Fitting a helical minibinder to a Streptomyces M23 peptidase domain

How does a helix settle against a surface where oily side chains lie among histidines and arginines? Covering nonpolar groups is generally favorable, but polar groups that lose their water need new partners. That is the problem posed by our target, a peptidase M23 domain-containing protein from Streptomyces.

The target sequence is: MHTTTTFLLALLTLWPVGPPPPDVVRGWHPPAGPYAPGHRGVDLAAPEGTTVLAPAAGTVTFAGPVGGRGAVTLTLSGTGTPPLRTTFTPVTPLVKPGDRVPAGTPLARVSPGTHCPRTCLHWGLLRDRTYLDPLRLLHRSPSRLLPLRR

We begin with this 72-residue minibinder: MKKKKEEEEEIEVEEKFFLLIEILDDEYNNKKSEEKGEILEDLFQEFIQKPDEKTYEKISKMEKKLEKVLKM

Here is the predicted structure of the unmutated complex.
Amino acid sequence: MHTTTTFLLALLTLWPVGPPPPDVVRGWHPPAGPYAPGHRGVDLAAPEGTTVLAPAAGTVTFAGPVGGRGAVTLTLSGTGTPPLRTTFTPVTPLVKPGDRVPAGTPLARVSPGTHCPRTCLHWGLLRDRTYLDPLRLLHRSPSRLLPLRR
Amino acid sequence: MKKKKEEEEEIEVEEKFFLLIEILDDEYNNKKSEEKGEILEDLFQEFIQKPDEKTYEKISKMEKKLEKVLKM
Repeated sequence: MHTTTTFLLALLTLWPVGPPPPDVVRGWHPPAGPYAPGHRGVDLAAPEGTTVLAPAAGTVTFAGPVGGRGAVTLTLSGTGTPPLRTTFTPVTPLVKPGDRVPAGTPLARVSPGTHCPRTCLHWGLLRDRTYLDPLRLLHRSPSRLLPLRR
Repeated sequence: MKKKKEEEEEIEVEEKFFLLIEILDDEYNNKKSEEKGEILEDLFQEFIQKPDEKTYEKISKMEKKLEKVLKM
């Protein structure tokens, strides 16, 4: 029996902006109801032109304009069925749909004209049709299979 | 060859749907307006339904509405 398989999902995840880790200028705030506005992601402080990195390995499933803004969606490898998908806007894509990328691959550059008073990057996370807090992709634990000695 | 291109376009439209929700959600929180609220409500109604052929047409219309609102 292999109850440690869930632990493998903690490997090779990165902040999509940085180093250093960016300020989270607006946190995850799930809506009060199905039709209510909320914050279906997080906003990361990021100057215009900042390189957006793949937070984990995956396949680019969208790169292009949406509602007059550039966006990228990355479908994450090894995250189950249906897989996790992570989203970035506003950005100028550096990748194309179909590109397979390891964690840390430049996906895009942050575009001007954001919804923040200062430039920021919206970072989203979904499984199927359910929005999740993207900060859940990040782990602070050591990546070595829990040596637990000191 | 044409079939793969149609599948890519369908994936593109479906991904736009979720991105539209995220963009408008952020913009509504930043600066509310009745027009933004109406688009957001329409997107959420489509979010509950299973996608079909009409869904893709509706998403295209919603994207155009959003482009107009965001230029303001």

All structures and binding effects here are computed predictions, not laboratory measurements. Each mutant is built from the best design so far, the reference, and compared with it. Substitutions are always in the binder, and target residues are identified as such.

We open with E12V/E15L/F18V, in the first helix. Both glutamates touch target Phe62, Glu15 also pairs with target Arg85, and Phe18 lies against target Leu126, Arg129 and Tyr131. The mutant ranks lower. Leu15 cannot form the salt bridge and Val18 misses Arg129; either loss may matter, although binder Glu14 picks up Arg85.

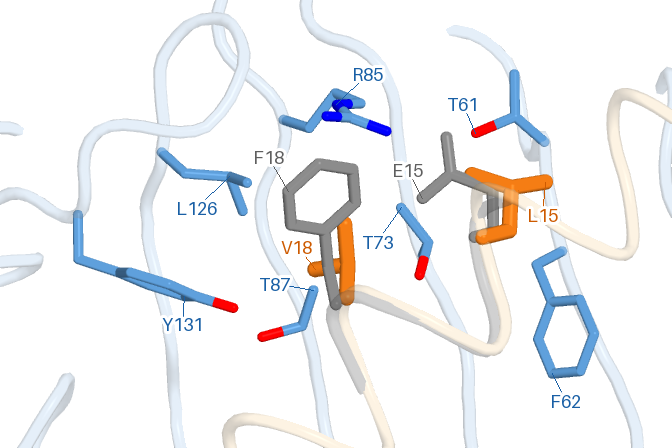
E15L/F18V near target Phe62, Arg85 and Tyr131, with old side chains gray, new ones orange and target residues blue. These views use one predicted model apiece and draw its polar contacts as dashes; a bond that most other predictions lack is treated as absent in the text.

D26K/E27V/N30S replaces Asp26, hydrogen-bonded to target His39 and His122; Glu27, paired with target Arg69; and Asn30, touching target His115. Predicted binding is far weaker. No reliable placement emerges, perhaps because two acids vanish and a positive charge arrives beside histidines and arginine.

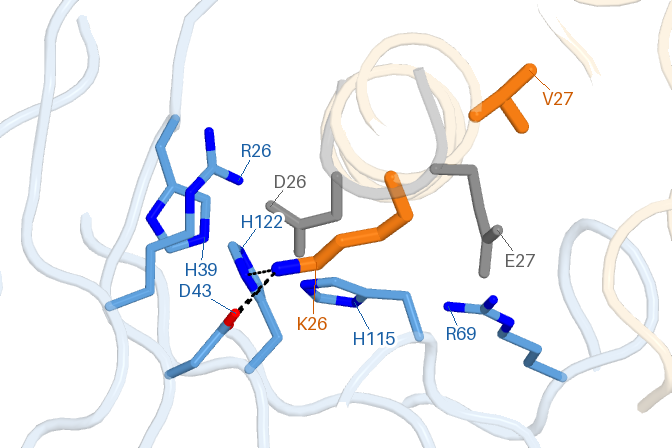
D26K/E27V near target His39, Arg69 and His122.

In E15T/E22Y/F44N, Glu15 changes along with Glu22, which hydrogen-bonds to target Thr87 and His122, and Phe44, which meets target Tyr35 and Arg40. This is a poorer predicted binder. Its position is uncertain, so lost polar partnerships are only a plausible cause.

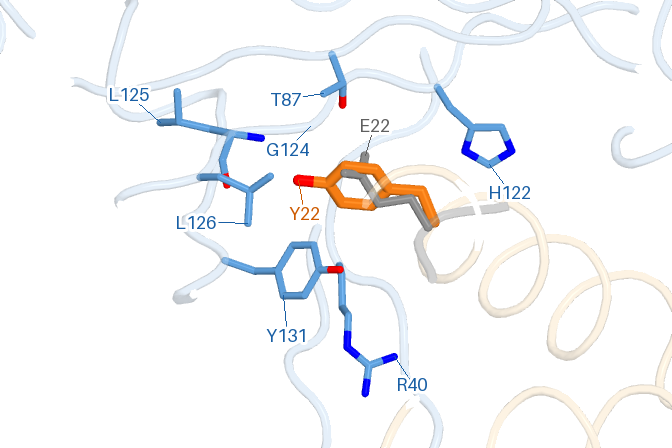
E22Y near target Thr87, His122 and Tyr131.

K16E/L19M alters two neighbors of target Phe62, with Leu19 also reaching target Val66, Ala71 and Thr87. The pair is predicted to diminish binding sharply. With no dependable complex, we cannot separate the charge reversal from the altered nonpolar shape.

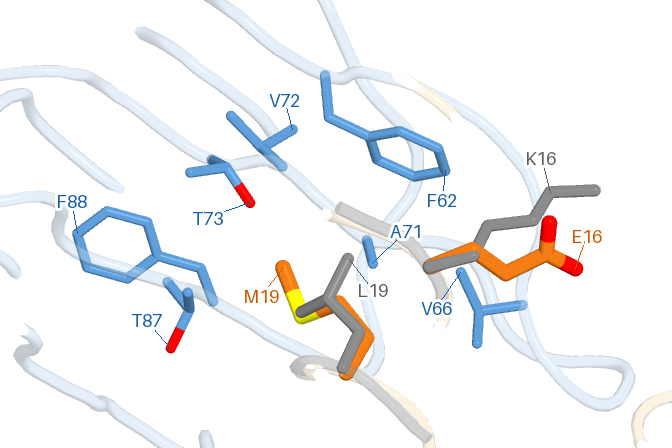
K16E/L19M near target Phe62, Val66 and Ala71.

E12D/K16P/L40N changes Glu12 and Lys16, both on target Phe62, and Leu40, on target Pro37. It ranks far lower. The binder finds no convincing position, and proline, lacking a backbone amide hydrogen, may disrupt the first helix.

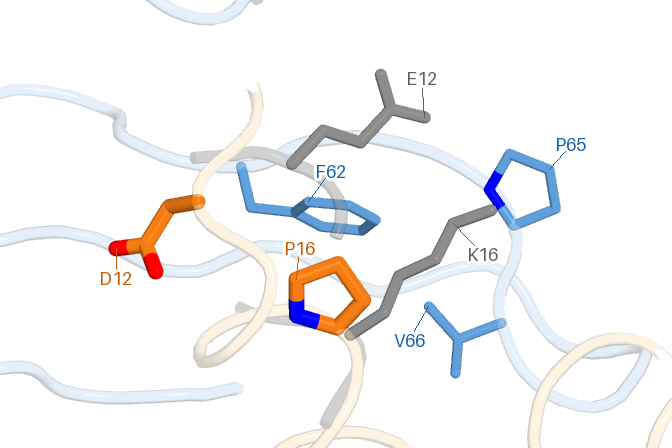
E12D/K16P near target Phe62, Pro65 and Val66.

Now consider N29I/F44I. Loop residue Asn29 hydrogen-bonds to the backbone of target Gly38, while Phe44 reaches target Tyr35 and Arg40 from the second helix. The mutant is inferior by the score. The binder shifts, Ile44 has no stable contact, and Asp26 loses both histidine hydrogen bonds, suggesting effects beyond the substituted sites.

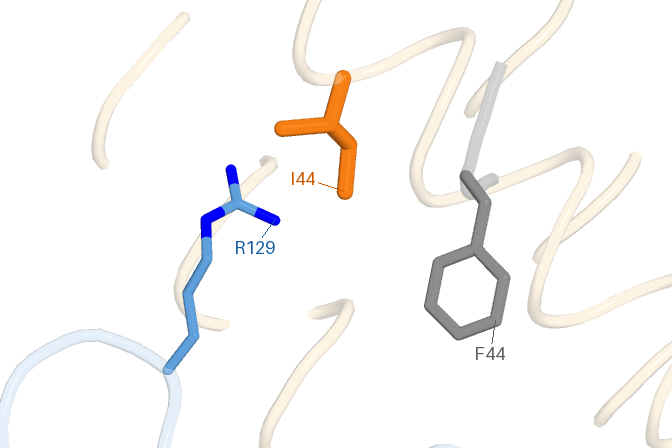
F44I near target Arg129, with the old binder superimposed on the new placement.

E12D/L66K shortens the acid on target Phe62 and replaces Leu66, which grazes target Gly67. This is a much poorer predicted binder. It cannot be placed reliably, and those modest contacts do not explain the drop.

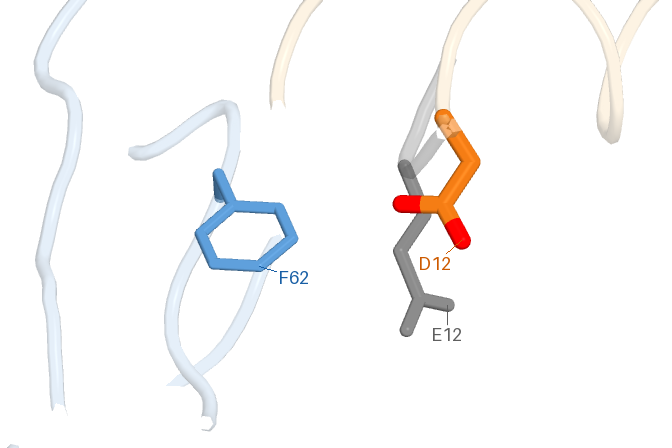
E12D beside target Phe62.

F18W/F44M/E67F spans all three helices: Phe18 touches target Leu126, Arg129 and Tyr131, Phe44 target Tyr35 and Arg40, and Glu67 target Gly67. It is predicted to bind more weakly. Trp18 loses Leu126, Met44 loses Arg40, and Phe67 merely brushes target Thr114, so poorer packing seems likely.

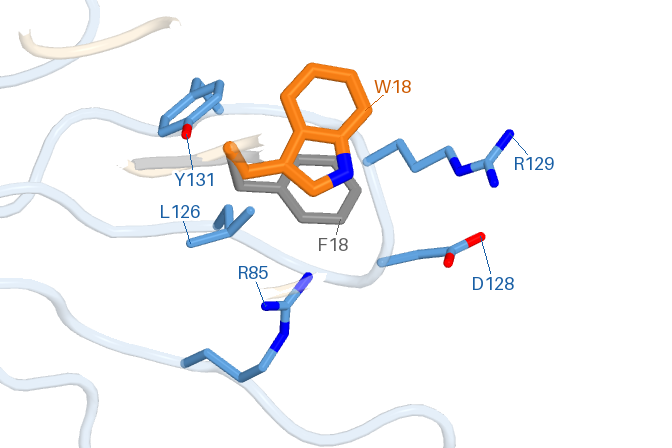
F18W near target Leu126, Arg129 and Tyr131.

With L19F/L20I/E63D, we change two leucines on target Val66 and an acid bonded to the backbone of target Gly67. The ranking is essentially unchanged. Phe19 adds target Val72 and Thr89, Ile20 nearly leaves Val66, and Asp63 keeps the hydrogen bond. Gains and losses may cancel.

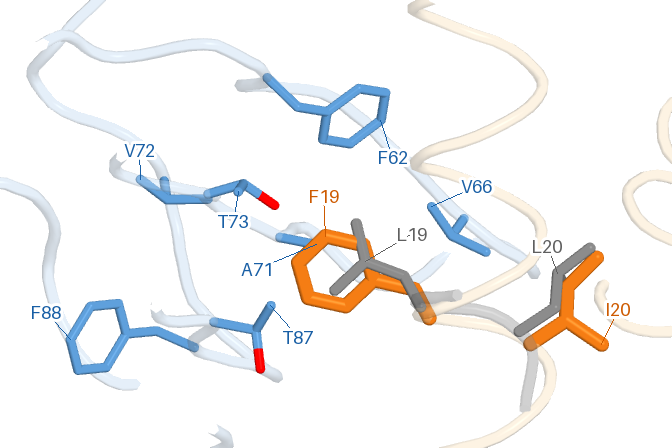
L19F/L20I near target Phe62, Val66 and Val72.

E22Y/Y28F/E67Q replaces Glu22 at target Thr87 and His122, Tyr28 at target Pro37, and Glu67 at target Gly67. It is far inferior by the score. No trustworthy arrangement appears; possibly the bulky tyrosine cannot reproduce the carboxylate's hydrogen bonds.

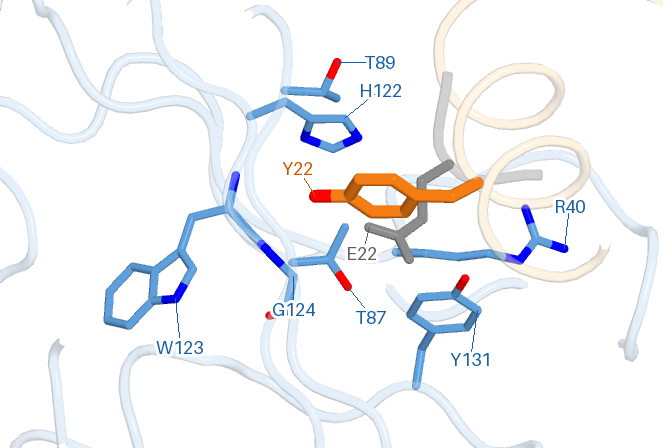
E22Y among target Thr87, Thr89 and His122.

E27R/I48V reverses the charge paired with target Arg69 and trims Ile48, which touches target Tyr35. The mutant ranks lower. Arg27 hydrogen-bonds to target His115 but sits near Arg69, probably trading attraction for repulsion, while Val48 loses Tyr35.

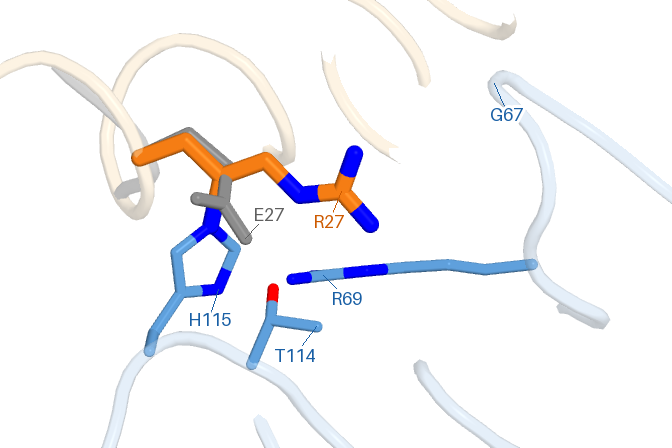
E27R near target Arg69 and His115.

In F17P/E22I, the outgoing Phe17 only skims target Arg129, whereas Glu22 bonds to target Thr87 and His122. Predicted binding diminishes greatly. The complex is ill-defined, and either a proline-distorted helix or the missing hydrogen bonds could be responsible.

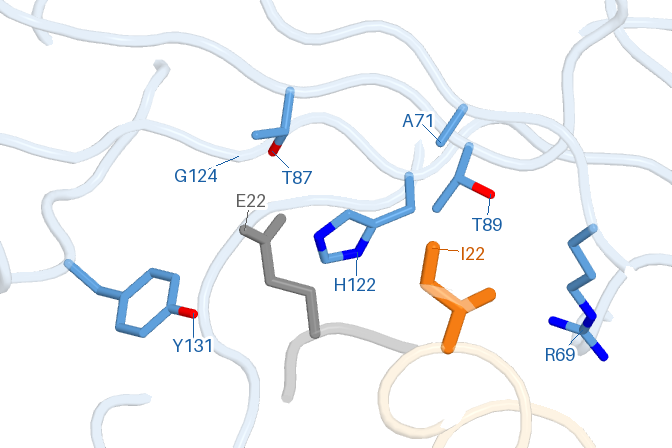
E22I near target Thr87 and His122, with the mutant superimposed on the earlier placement.

E15T/K16F changes two residues lying against target Phe62, including the partner of target Arg85. It ranks much lower. No clear binding geometry results, though threonine necessarily forfeits the salt bridge and generally suits helices less well.

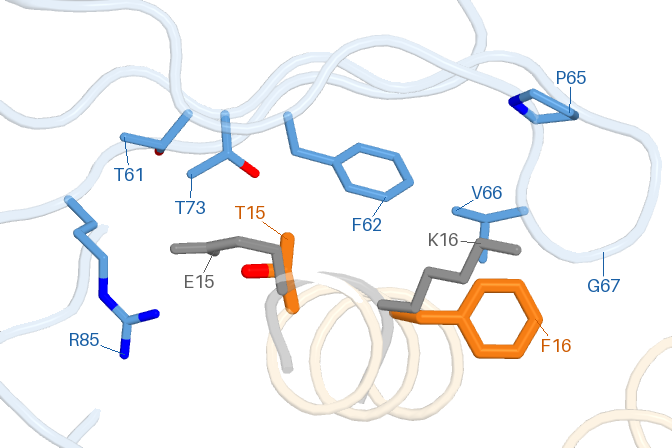
E15T/K16F near target Phe62, Thr73 and Arg85.

Y28M/F47E removes two aromatic rings, Tyr28 from target Pro37 and Phe47 from target Arg129 and Tyr131. Predicted binding stays about level. Neither new residue holds a steady contact, while Asp25 gains contacts with target Arg26, His39 and Arg40. The rings appear dispensable, perhaps through that compensation.

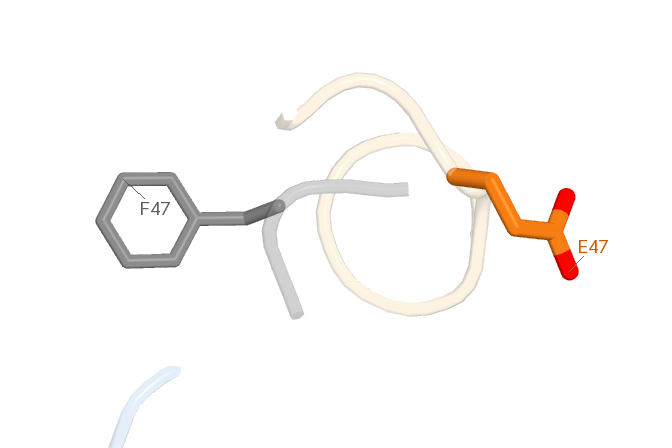
F47E, with the old binder superimposed on the new placement and no target residue close enough to draw.

I21L/E22Y/Q45R alters Ile21 on target Tyr131, Glu22 at target Thr87 and His122, and Gln45 on target Tyr35. The mutant is predicted to bind far more weakly. Its placement is unresolved, but the loss of Glu22 is a recurring suspect.

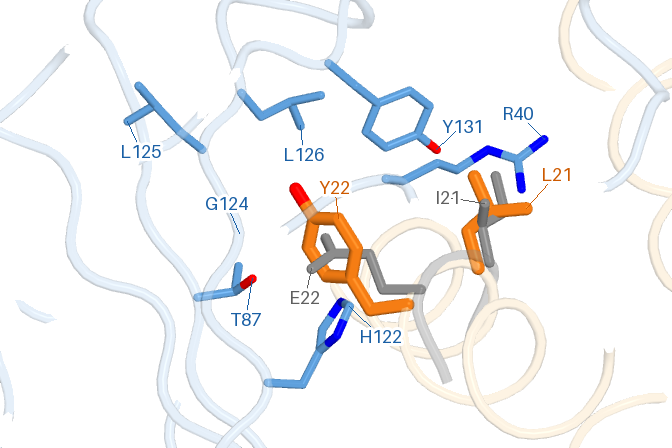
I21L/E22Y near target Thr87, His122 and Tyr131.

I21R/D26M replaces Ile21, on target Tyr131, and Asp26, which bonds to target His39 and His122 near target Asp43. The pair is predicted to boost binding and becomes the reference. Met26 rests against target Pro90 and His122, and Arg21 meets target Arg40 despite their like charges. Replacing an acid near another acid with neutral packing may help, something the earlier lysine would not offer, but neither substitution is tested alone.

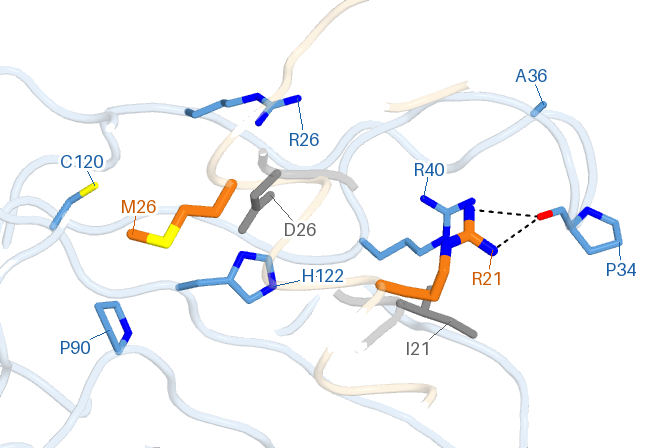
I21R/D26M near target Arg40, Pro90 and His122.

On that background, M1N/F18Q changes Met1, which has no lasting target contact, and Phe18, against target Leu126, Arg129 and Tyr131. It ranks far lower. Asn1 remains uninvolved, while Gln18 adds a hydrogen bond to Tyr131 but loses Arg129. That bond probably cannot replace the ring's packing.

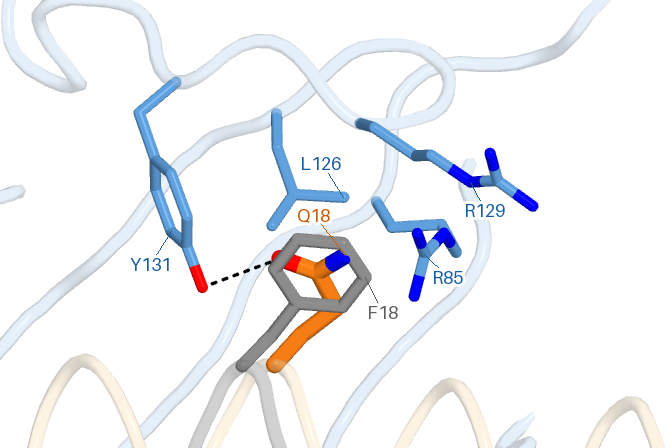
F18Q near target Leu126, Arg129 and Tyr131.

E22Y/E41W replaces Glu22, now bonded to target Thr87, His122 and Tyr131, and Glu41, against target Pro34 and Tyr35. The result is a far poorer predicted binder. Trp41 keeps both neighbors, while Tyr22 bonds instead to the backbone of target Val42 and Trp123, apparently a poor exchange for the glutamate's network.

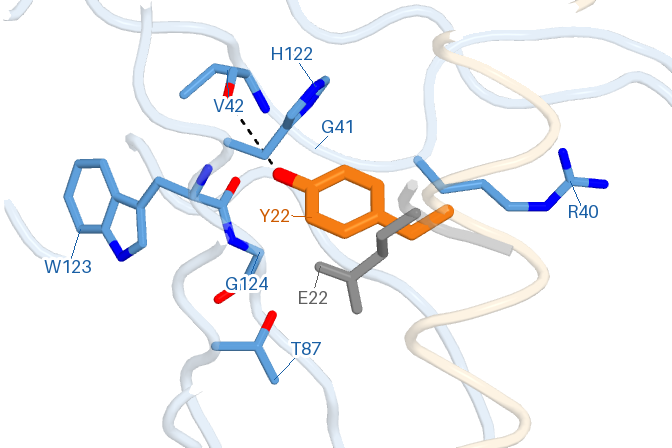
E22Y near target Val42, His122 and Trp123.

E12D/K16R/L70F changes Glu12 and Lys16, on target Phe62, and third-helix Leu70, on target Arg69. It is predicted to bind much more tightly and becomes the reference. Arg16 keeps Phe62 and adds a hydrogen bond to the backbone of target Pro65, Phe70 lies against Arg69, and Asp12 largely withdraws. The new bond and an aromatic face beside arginine may both contribute. Notice that E12D also appears in two much poorer mutants, so a group's outcome says little about one member.

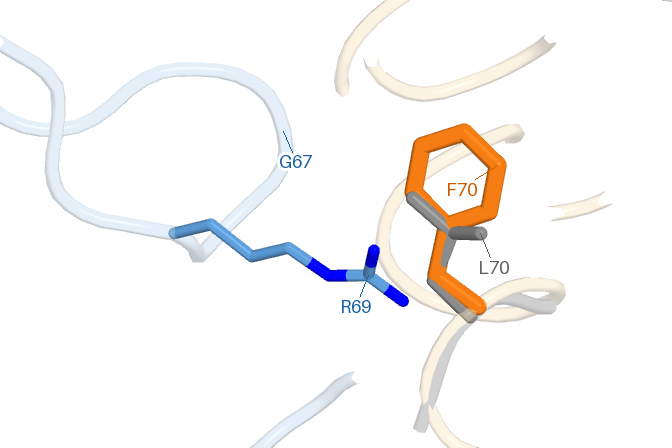
L70F near target Gly67 and Arg69.

The best design overall carries E12D/K16R/I21R/D26M/L70F, ranks far above the start and has a confidently predicted interface. Its sequence is: MKKKKEEEEEIDVEERFFLLREILDMEYNNKKSEEKGEILEDLFQEFIQKPDEKTYEKISKMEKKLEKVFKM

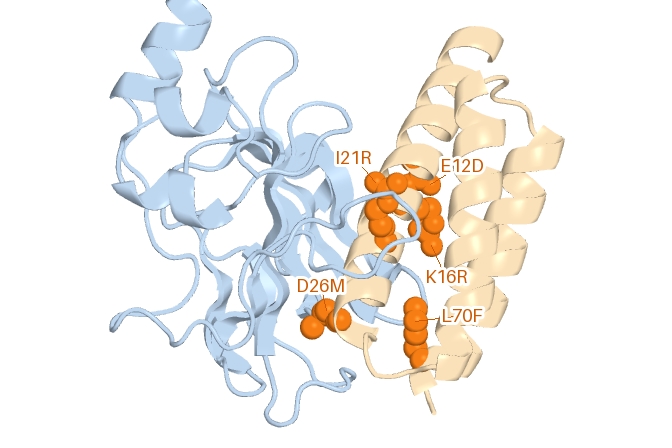
The final complex, with the target pale blue, the binder pale orange and side chains that differ from the start as orange spheres.

So what does this target want? The predictions favor an unbroken first helix carrying most of the interface. Its nonpolar side chains include Phe18 against target Leu126, Arg129 and Tyr131, and Leu19, Leu20 and Ile23 around target Val66; phenylalanine also seems tolerated at 19. Among them sit acids with definite partners: Glu22 for target Thr87, His122 and Tyr131, and Glu15, Asp25 and Glu27 for target Arg85, Arg40 and Arg69, respectively.

They also favor methionine at 26 together with arginine at 21, and arginine at 16 together with phenylalanine at 70 and aspartate at 12, while the rings at 28 and 47 look optional. Since substitutions always come in groups, the cautions are inferences too: avoid proline in the first helix, a positive charge facing target Arg69, and replacing Glu15, Phe18 or, most often implicated, Glu22.